# Mutating a nanobody against a bacterial GCN5 family acetyltransferase

Target, a bacterial GCN5 family acetyltransferase (possibly a single domain): MKRSYPDVLDPALVGTYPASAMSGGGYVWDAVLEYRVWCHPERGAVDLDDGSDYYYSFASFADAFSFAEATEGAEKPLALIVQEEYIDEPTPGAYRHVKERRIAEWQVEFLSRPRRTPRTIPDFMAPDAPSNRLAIIRGQA

Starting nanobody (VHH): QLQLVESGGGLVQAGGSMRLSCAASRNVYHYIVGWHRQAPGKQRELVAKIVIGFTSYADSVKGRFTISRDNTKNTVYLQMNSLKVEDTAVYYCAARVPGRPGEYWGQGTQVTVSS

The two are predicted to dock like this:
Amino acid sequence: MKRSYPDVLDPALVGTYPASAMSGGGYVWDAVLEYRVWCHPERGAVDLDDGSDYYYSFASFADAFSFAEATEGAEKPLALIVQEEYIDEPTPGAYRHVKERRIAEWQVEFLSRPRRTPRTIPDFMAPDAPSNRLAIIRGQA
Amino acid sequence: QLQLVESGGGLVQAGGSMRLSCAASRNVYHYIVGWHRQAPGKQRELVAKIVIGFTSYADSVKGRFTISRDNTKNTVYLQMNSLKVEDTAVYYCAARVPGRPGEYWGQGTQVTVSS
């Protein structure tokens, strides 16, 4: 099923972000920085550097998707997102509000969640948060 | 292991044109290839970049410079039109594996634009 994915925050900065990012997590997102297509020589991508994985950055999901479909050894696109704040879960069910900016690679399907607003994390963390707060923050309720 | 050799520099009058070539020792289609320049007393700056089928340019050269690639010759070009004295610099070709640190550099070619 085809989905509409967000425009990147700043097209001029695509390709300038660090390769190192959190793998998933954090529950919320503020913006998409770029779309990434990882290429794996062990899965048939061209070997550019001793068999190491590499990736290309795109300003749009459509360009990333078209490239991935046409490229042997490529993964489906990921989104590099920024989290201005996020929710950490060091153990299952134990949540911590973290007021530190970071970047993370997300599966693009997770972008169906509503973008973070100033109320998103406080409402989730509130003592009187609804019993379905996880469904709410994931855009499932 | 990847070797890059620039050529095509020289002296040109302001308003003129020049094409630089970056000959690579292997196919560079899958690499990020860029032209950088360094004027005397200045930091090296990215001028133009080609990544697969996508190009990008520094604001100072947009509309005047064009980066292109000929994969049959393993060569990347920088076409420079409407040259200005401030374009005077040593021009370097650089390539890297996408998403990884470290770049392969050529030794540079001097471009001098006279008024």

The site centred on a target strand running from Tyr54 to Phe58, flanked by a loop bearing Val46 and Leu48 and a helix bearing Asp63 and Phe67. In the starting design, the binder's CDR1 lay against the loop, CDR2 spanned the strand and helix, and CDR3 reached target Leu48, Asp49, Tyr54 and Tyr56.

Nothing was measured at the bench: every structure and outcome was a computed prediction. Residues were numbered sequentially along each chain, not by an antibody scheme. Each round mutated the best design so far, the incumbent, and was compared with it.

## Round 1: I52R, G99L, R100Y

Binder Ile52 rested on target Tyr56 and Phe67, Gly99 grazed target Ala19 and Tyr55, and Arg100 formed a salt bridge with target Asp49. Together, I52R, G99L and R100Y appeared highly detrimental to predicted binding, and the starting design stayed.

The variant could not be placed reliably on the target. A charge in an aromatic patch, crowding at position 99 and the loss of the salt bridge were all plausible causes, but they could not be separated.

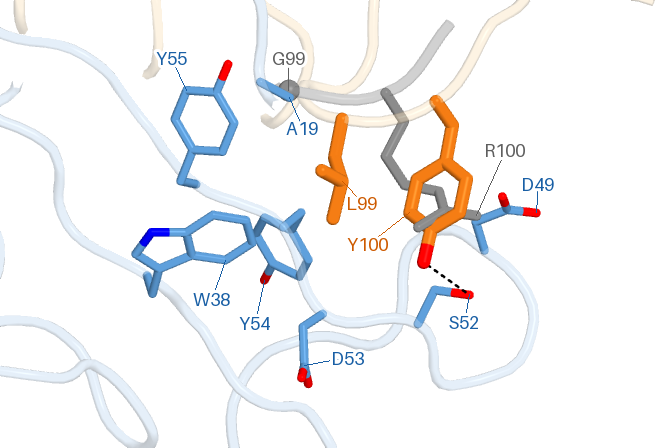
G99L and R100Y, with old side chains in gray, new ones in orange, and target residues including Asp49, Tyr54 and Tyr55 in blue. Only one of the repeated predictions is pictured each time, with dashes for its possible hydrogen bonds; the text goes by what most predictions agree on, which may be fewer bonds.

## Round 2: I52W

I52W put the largest aromatic side chain where binder Ile52 had met target Tyr56 and Phe67. The computed binding call was a loss, so the incumbent stood.

No dependable pose emerged. Tryptophan generally suits aromatic neighbours, which suggested that the trouble lay in the size or shape of its double ring.

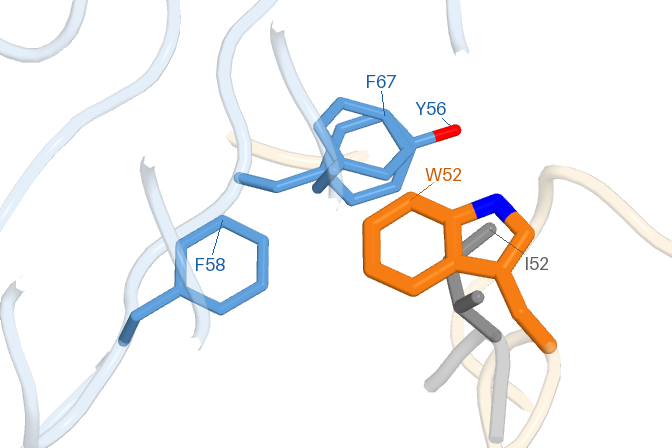
I52W beside target Tyr56, Phe58 and Phe67.

## Round 3: H30V, R96S, P98M

Binder His30 leaned on target Val46 and Leu48 and made a backbone hydrogen bond to target Tyr56. In CDR3, Arg96 skimmed target Gly15, and Pro98 sat against target Tyr54 and Tyr56. The binder was altered by H30V, R96S and P98M. Its predicted grip was thereby loosened, and the set was dropped.

The new contacts were too uncertain to read. Removing proline may have relaxed CDR3, though either other mutation could have been responsible.

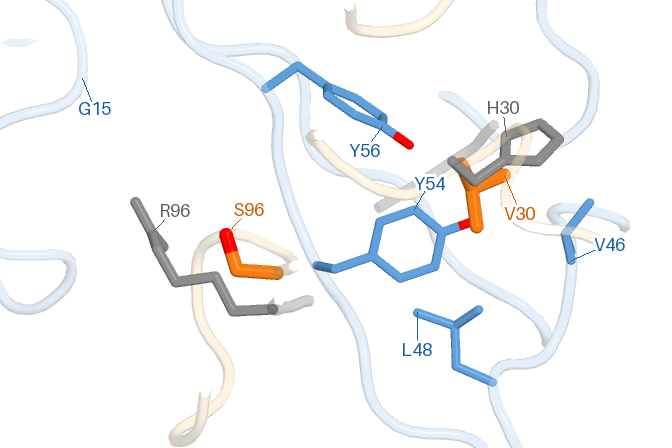
H30V and R96S with target Gly15, Val46, Leu48, Tyr54 and Tyr56.

## Round 4: I52F

I52F exchanged the binder's branched aliphatic side chain, next to target Tyr56 and Phe67, for a flat ring. The mutation appeared beneficial to predicted binding, and the variant became the incumbent.

Phe52 kept the same two partners. Elsewhere, binder Tyr104 gained a hydrogen bond to target Asp49, while binder Phe54 came away from target Phe58 and Asp63. A phenyl ring probably fitted this aromatic patch more fully than isoleucine, without the bulk of tryptophan.

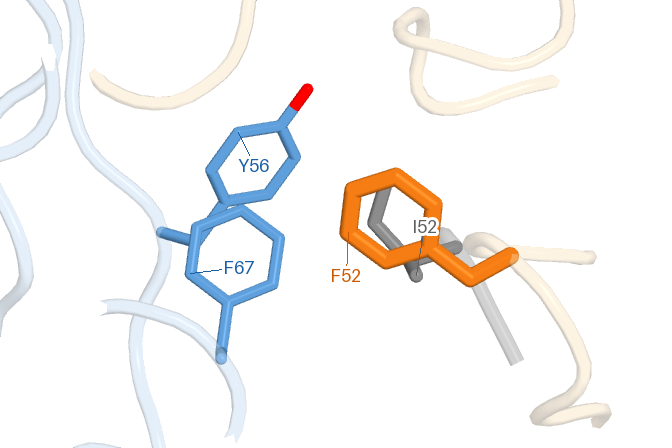
I52F beside target Tyr56 and Phe67.

## Round 5: V51A, F52Y, Y104D

Binder Val51 now only brushed target Tyr56, Phe52 lay on target Tyr56 and Phe67, and Tyr104 was hydrogen-bonded to target Asp49. The computed binding call for V51A, F52Y and Y104D was a large loss, and none was kept.

The pose was unresolved. Aspartate at 104 might have repelled target Asp49, the added hydroxyl at 52 might have been costly to bury, and alanine offered less nonpolar surface.

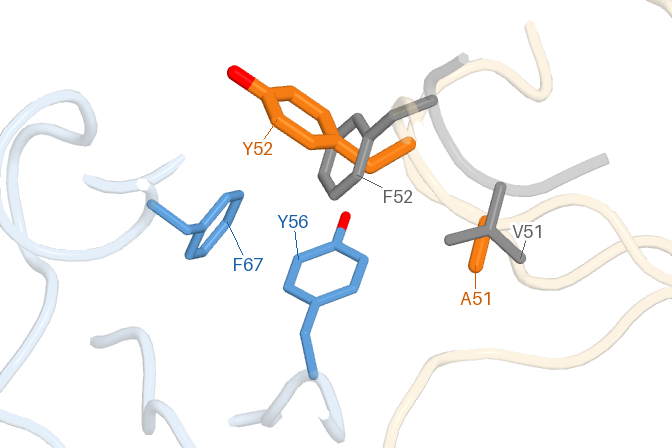
F52Y and V51A near target Tyr56 and Phe67.

## Round 6: G99S

Binder Gly99 made only glancing contact with target Ala19 and Tyr55. CDR3 was altered by G99S. The modelled grip was thereby loosened, and glycine stayed.

Ser99 settled against target Tyr55 and hydrogen-bonded to its backbone. However, binder Tyr104 lost its bond to target Asp49, and binder Arg100 traded packing against target Ser52 for a hydrogen bond to it. In this background, the rearrangement may have cost more than the new contacts returned.

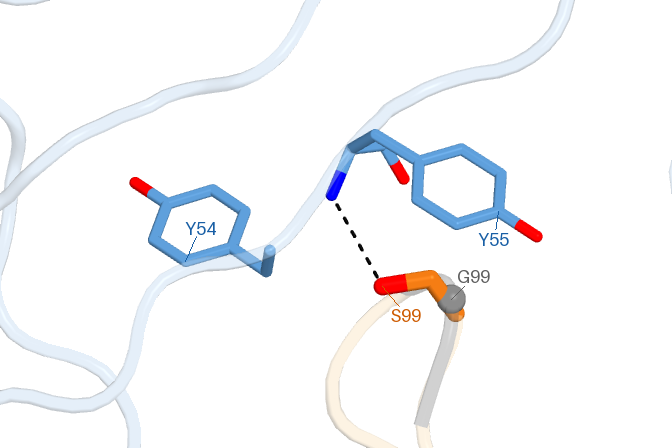
G99S next to target Tyr54 and Tyr55.

## Round 7: H30G

H30G removed the CDR1 side chain that covered target Val46 and Leu48, at a position whose backbone bonded to target Tyr56. It appeared detrimental to predicted binding and was not carried forward.

No trustworthy placement was found. Glycine presumably gave up the contact with the target loop and added flexibility, with nothing in this incumbent to compensate.

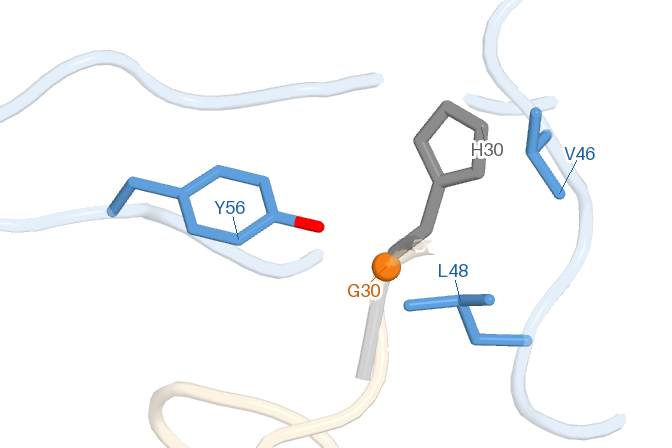
H30G with target Val46, Leu48 and Tyr56.

## Round 8: P98W

Binder Pro98 lay against target Tyr56 and shared a backbone-to-backbone hydrogen bond with target Tyr55. For P98W, the computed binding call was a large loss, leaving the incumbent in place.

The variant had no clear pose. Where two backbones ran this close, there was probably little room for tryptophan, and proline's rigidity may also have held CDR3 in shape.

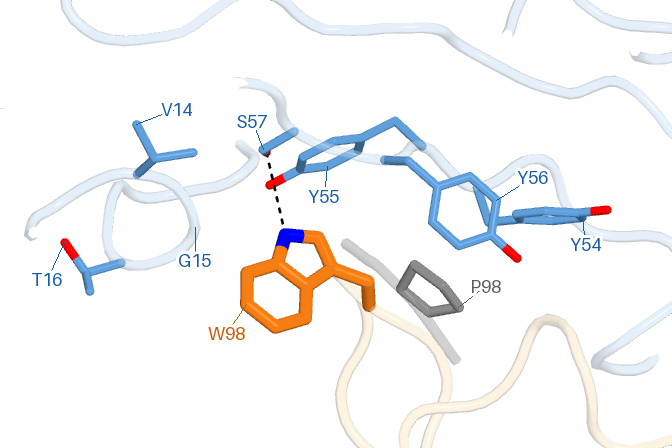
P98W among target Val14 to Thr16 and Tyr54 to Ser57.

## Round 9: Y104K

Binder Tyr104, at the end of CDR3, was hydrogen-bonded to target Asp49. The binder was altered by Y104K. Its predicted hold was thereby weakened, and tyrosine was retained.

Lysine could in principle have paired with the aspartate, but no reliable pose supported that. The tyrosine ring may have positioned the hydrogen bond or braced CDR3 in a way that a flexible, charged chain could not.

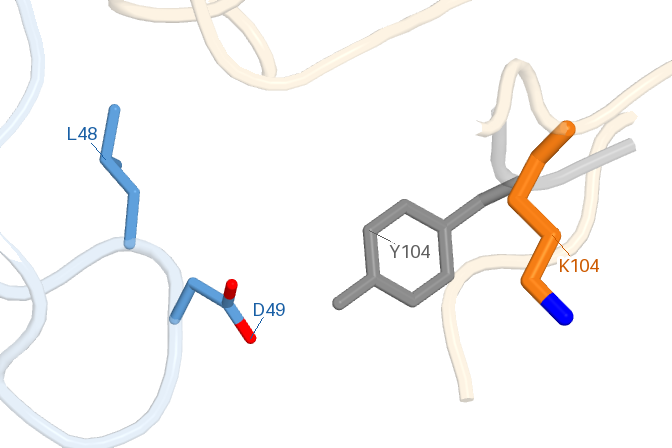
Y104K near target Leu48 and Asp49.

## Round 10: F52S

F52S replaced the binder ring lying on target Tyr56 and Phe67 with a small polar group. It appeared strongly detrimental to predicted binding, and Phe52 stayed.

Contacts could not be assigned. Taken with the earlier variants, the result suggested that position 52 needed a nonpolar side chain of a particular size: isoleucine served, phenylalanine did better, and tryptophan overshot.

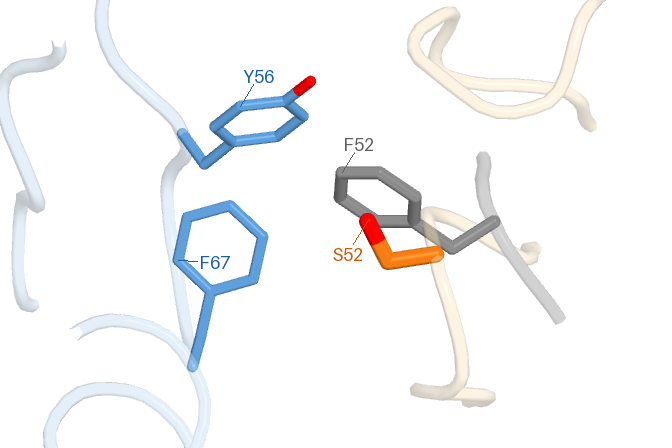
F52S beside target Tyr56 and Phe67.

## Round 11: H30G, V51I, G99S

Binder His30 still covered target Val46 and Leu48, whereas Val51 scarcely reached target Tyr56 and Gly99 just grazed target Ala19 and Tyr55. The computed binding call for H30G, V51I and G99S was a gain, and all three entered the incumbent.

The pose shifted. Ile51 nestled among target Tyr56, Phe58 and Phe67, Gly30 kept the backbone hydrogen bond to target Tyr56, and Ser99 lay on target Tyr55 and bonded to its backbone. Binder Ile32, Phe52 and Phe54 picked up target Tyr56, Val46 and Phe58, respectively, while binder Tyr31 and Val97 released target Leu48.

H30G and G99S had each been unfavorable alone. The shifted pose may have relied less on the target loop and more on the aromatic strand, changing what those mutations cost. V51I was never tested singly, so the credit belonged to the combination.

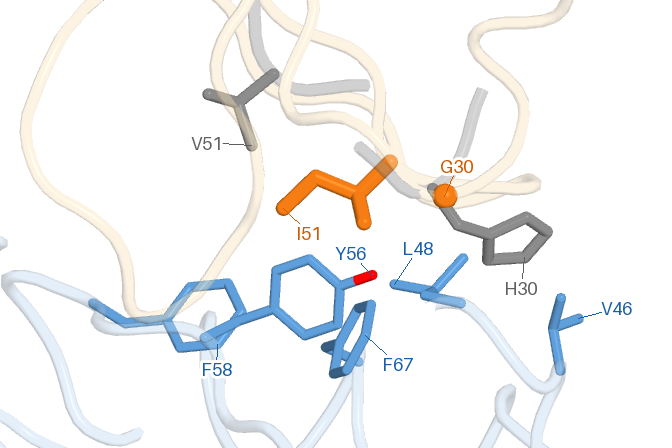
H30G and V51I with target Val46, Leu48, Tyr56, Phe58 and Phe67.

## Round 12: I51N, F52I, S99G

Binder Ile51 contacted target Tyr56, Phe58 and Phe67; Phe52 touched target Val46, Tyr56, Phe67 and Thr71; and Ser99 engaged target Tyr55. Jointly, I51N, F52I and S99G appeared very detrimental to predicted binding and were discarded.

No convincing complex was obtained. A polar amide among aromatic rings was a likely liability, but the variant had also lost the ring at 52 and the hydroxyl at 99.

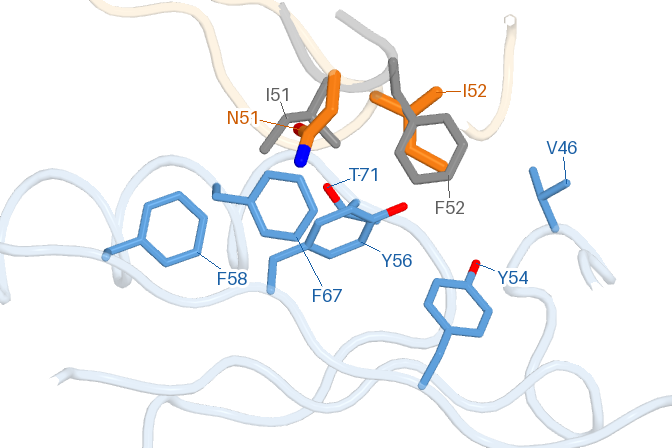
F52I and I51N, laid onto the earlier design's pose, with target residues including Val46, Tyr56, Phe58 and Phe67.

## Round 13: K49F

Binder Lys49, in CDR2, made marginal contact with target Ser57 and Phe58. The binder was altered by K49F. Its predicted grip was thereby greatly tightened, and this variant took over as incumbent.

Phe49 pressed against target Phe58 and Asp63. Binder Ser56 gained a hydrogen bond to target Asp63, and binder Arg96 closed on target Gly15. Binder Phe52 left target Phe67 and reached target Leu48, while binder Phe54 gave up target Phe58 and Asp63. A ring probably complemented target Phe58 better than a charged lysine had, although the surrounding adjustments may have contributed.

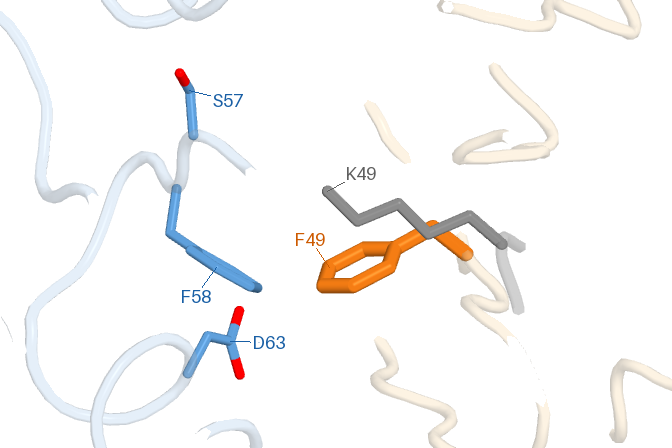
K49F beside target Ser57, Phe58 and Asp63.

## Round 14: Y29T

Y29T shortened a CDR1 side chain that only skirted target Val46 and Leu48. The computed binding call was essentially no change, and the incumbent was kept.

Thr29 remained in faint contact with target Leu48, and binder Phe49 lost its contact with target Asp63. Position 29 seemed peripheral, and Phe49 was perhaps more useful against target Phe58 than against the aspartate.

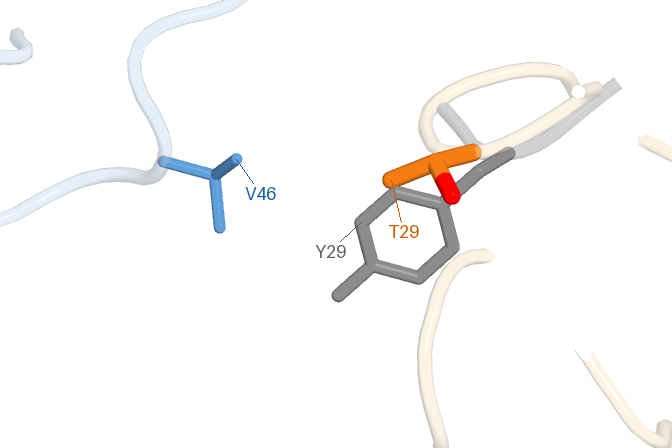
Y29T near target Val46.

## Round 15: G30M, S99M, P101H

Binder Gly30 bonded through its backbone to target Tyr56, Ser99 held the backbone of target Tyr55 through both main chain and hydroxyl, and Pro101 rested on target Thr16. The binder was altered by G30M, S99M and P101H. Its modelled grip was thereby sharply loosened, and the set was rejected.

The placement was uncertain. All three mutations added bulk that may have crowded the interface, and methionine could not reproduce serine's hydroxyl bond.

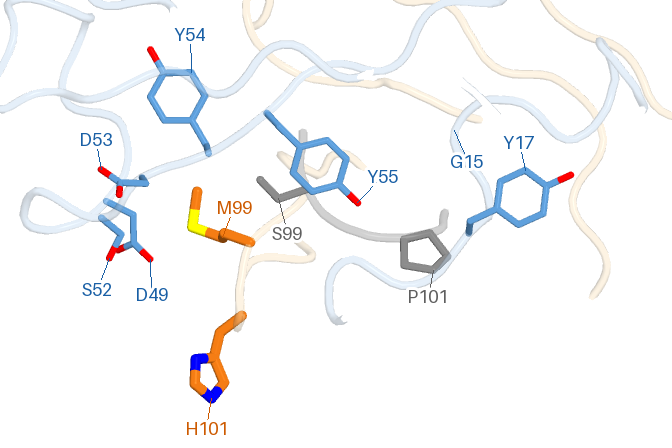
S99M and P101H with target residues including Gly15, Tyr17, Tyr54 and Tyr55.

## The resulting design and what the target wants

The best design came from round 13 and carried H30G, K49F, V51I, I52F and G99S. Its interface was confidently modelled, and its predicted binding was far better than at the start.

Final nanobody: QLQLVESGGGLVQAGGSMRLSCAASRNVYGYIVGWHRQAPGKQRELVAFIIFGFTSYADSVKGRFTISRDNTKNTVYLQMNSLKVEDTAVYYCAARVPSRPGEYWGQGTQVTVSS

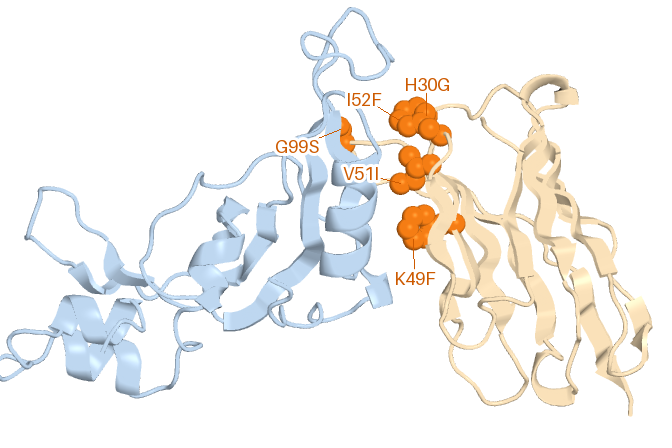
The whole final complex, with the target in pale blue, the binder in pale orange, and side chains that differ from the start as orange spheres.

The predictions favored a hydrophobic CDR2 over the target's aromatic patch. Binder Phe49 met target Phe58, Ile51 sat among target Tyr56, Phe58 and Phe67, and Phe52 spanned target Val46, Leu48, Tyr54 and Tyr56. Single mutations supported phenylalanine at both 49 and 52. Along the target helix, binder Phe54 lay on Ser66 and Phe67, and binder Ser56 bonded to Asp63, though neither binder position was varied.

Along the target strand, the predictions favored compact binder residues: Pro98 against target Tyr54 and Tyr56, Ser99 bonding to the backbone of target Tyr55, and Gly30 bonding to target Tyr56. Gly30 and Ser99 were favored only when introduced together with Ile51. Binder position 29 tolerated threonine.

The predictions disfavored serine or tryptophan at binder position 52, tryptophan at 98 and lysine at 104. On the weaker evidence of combined mutations, they also argued against a small or polar residue at 51, a charge at 52 and a bulky side chain at 99.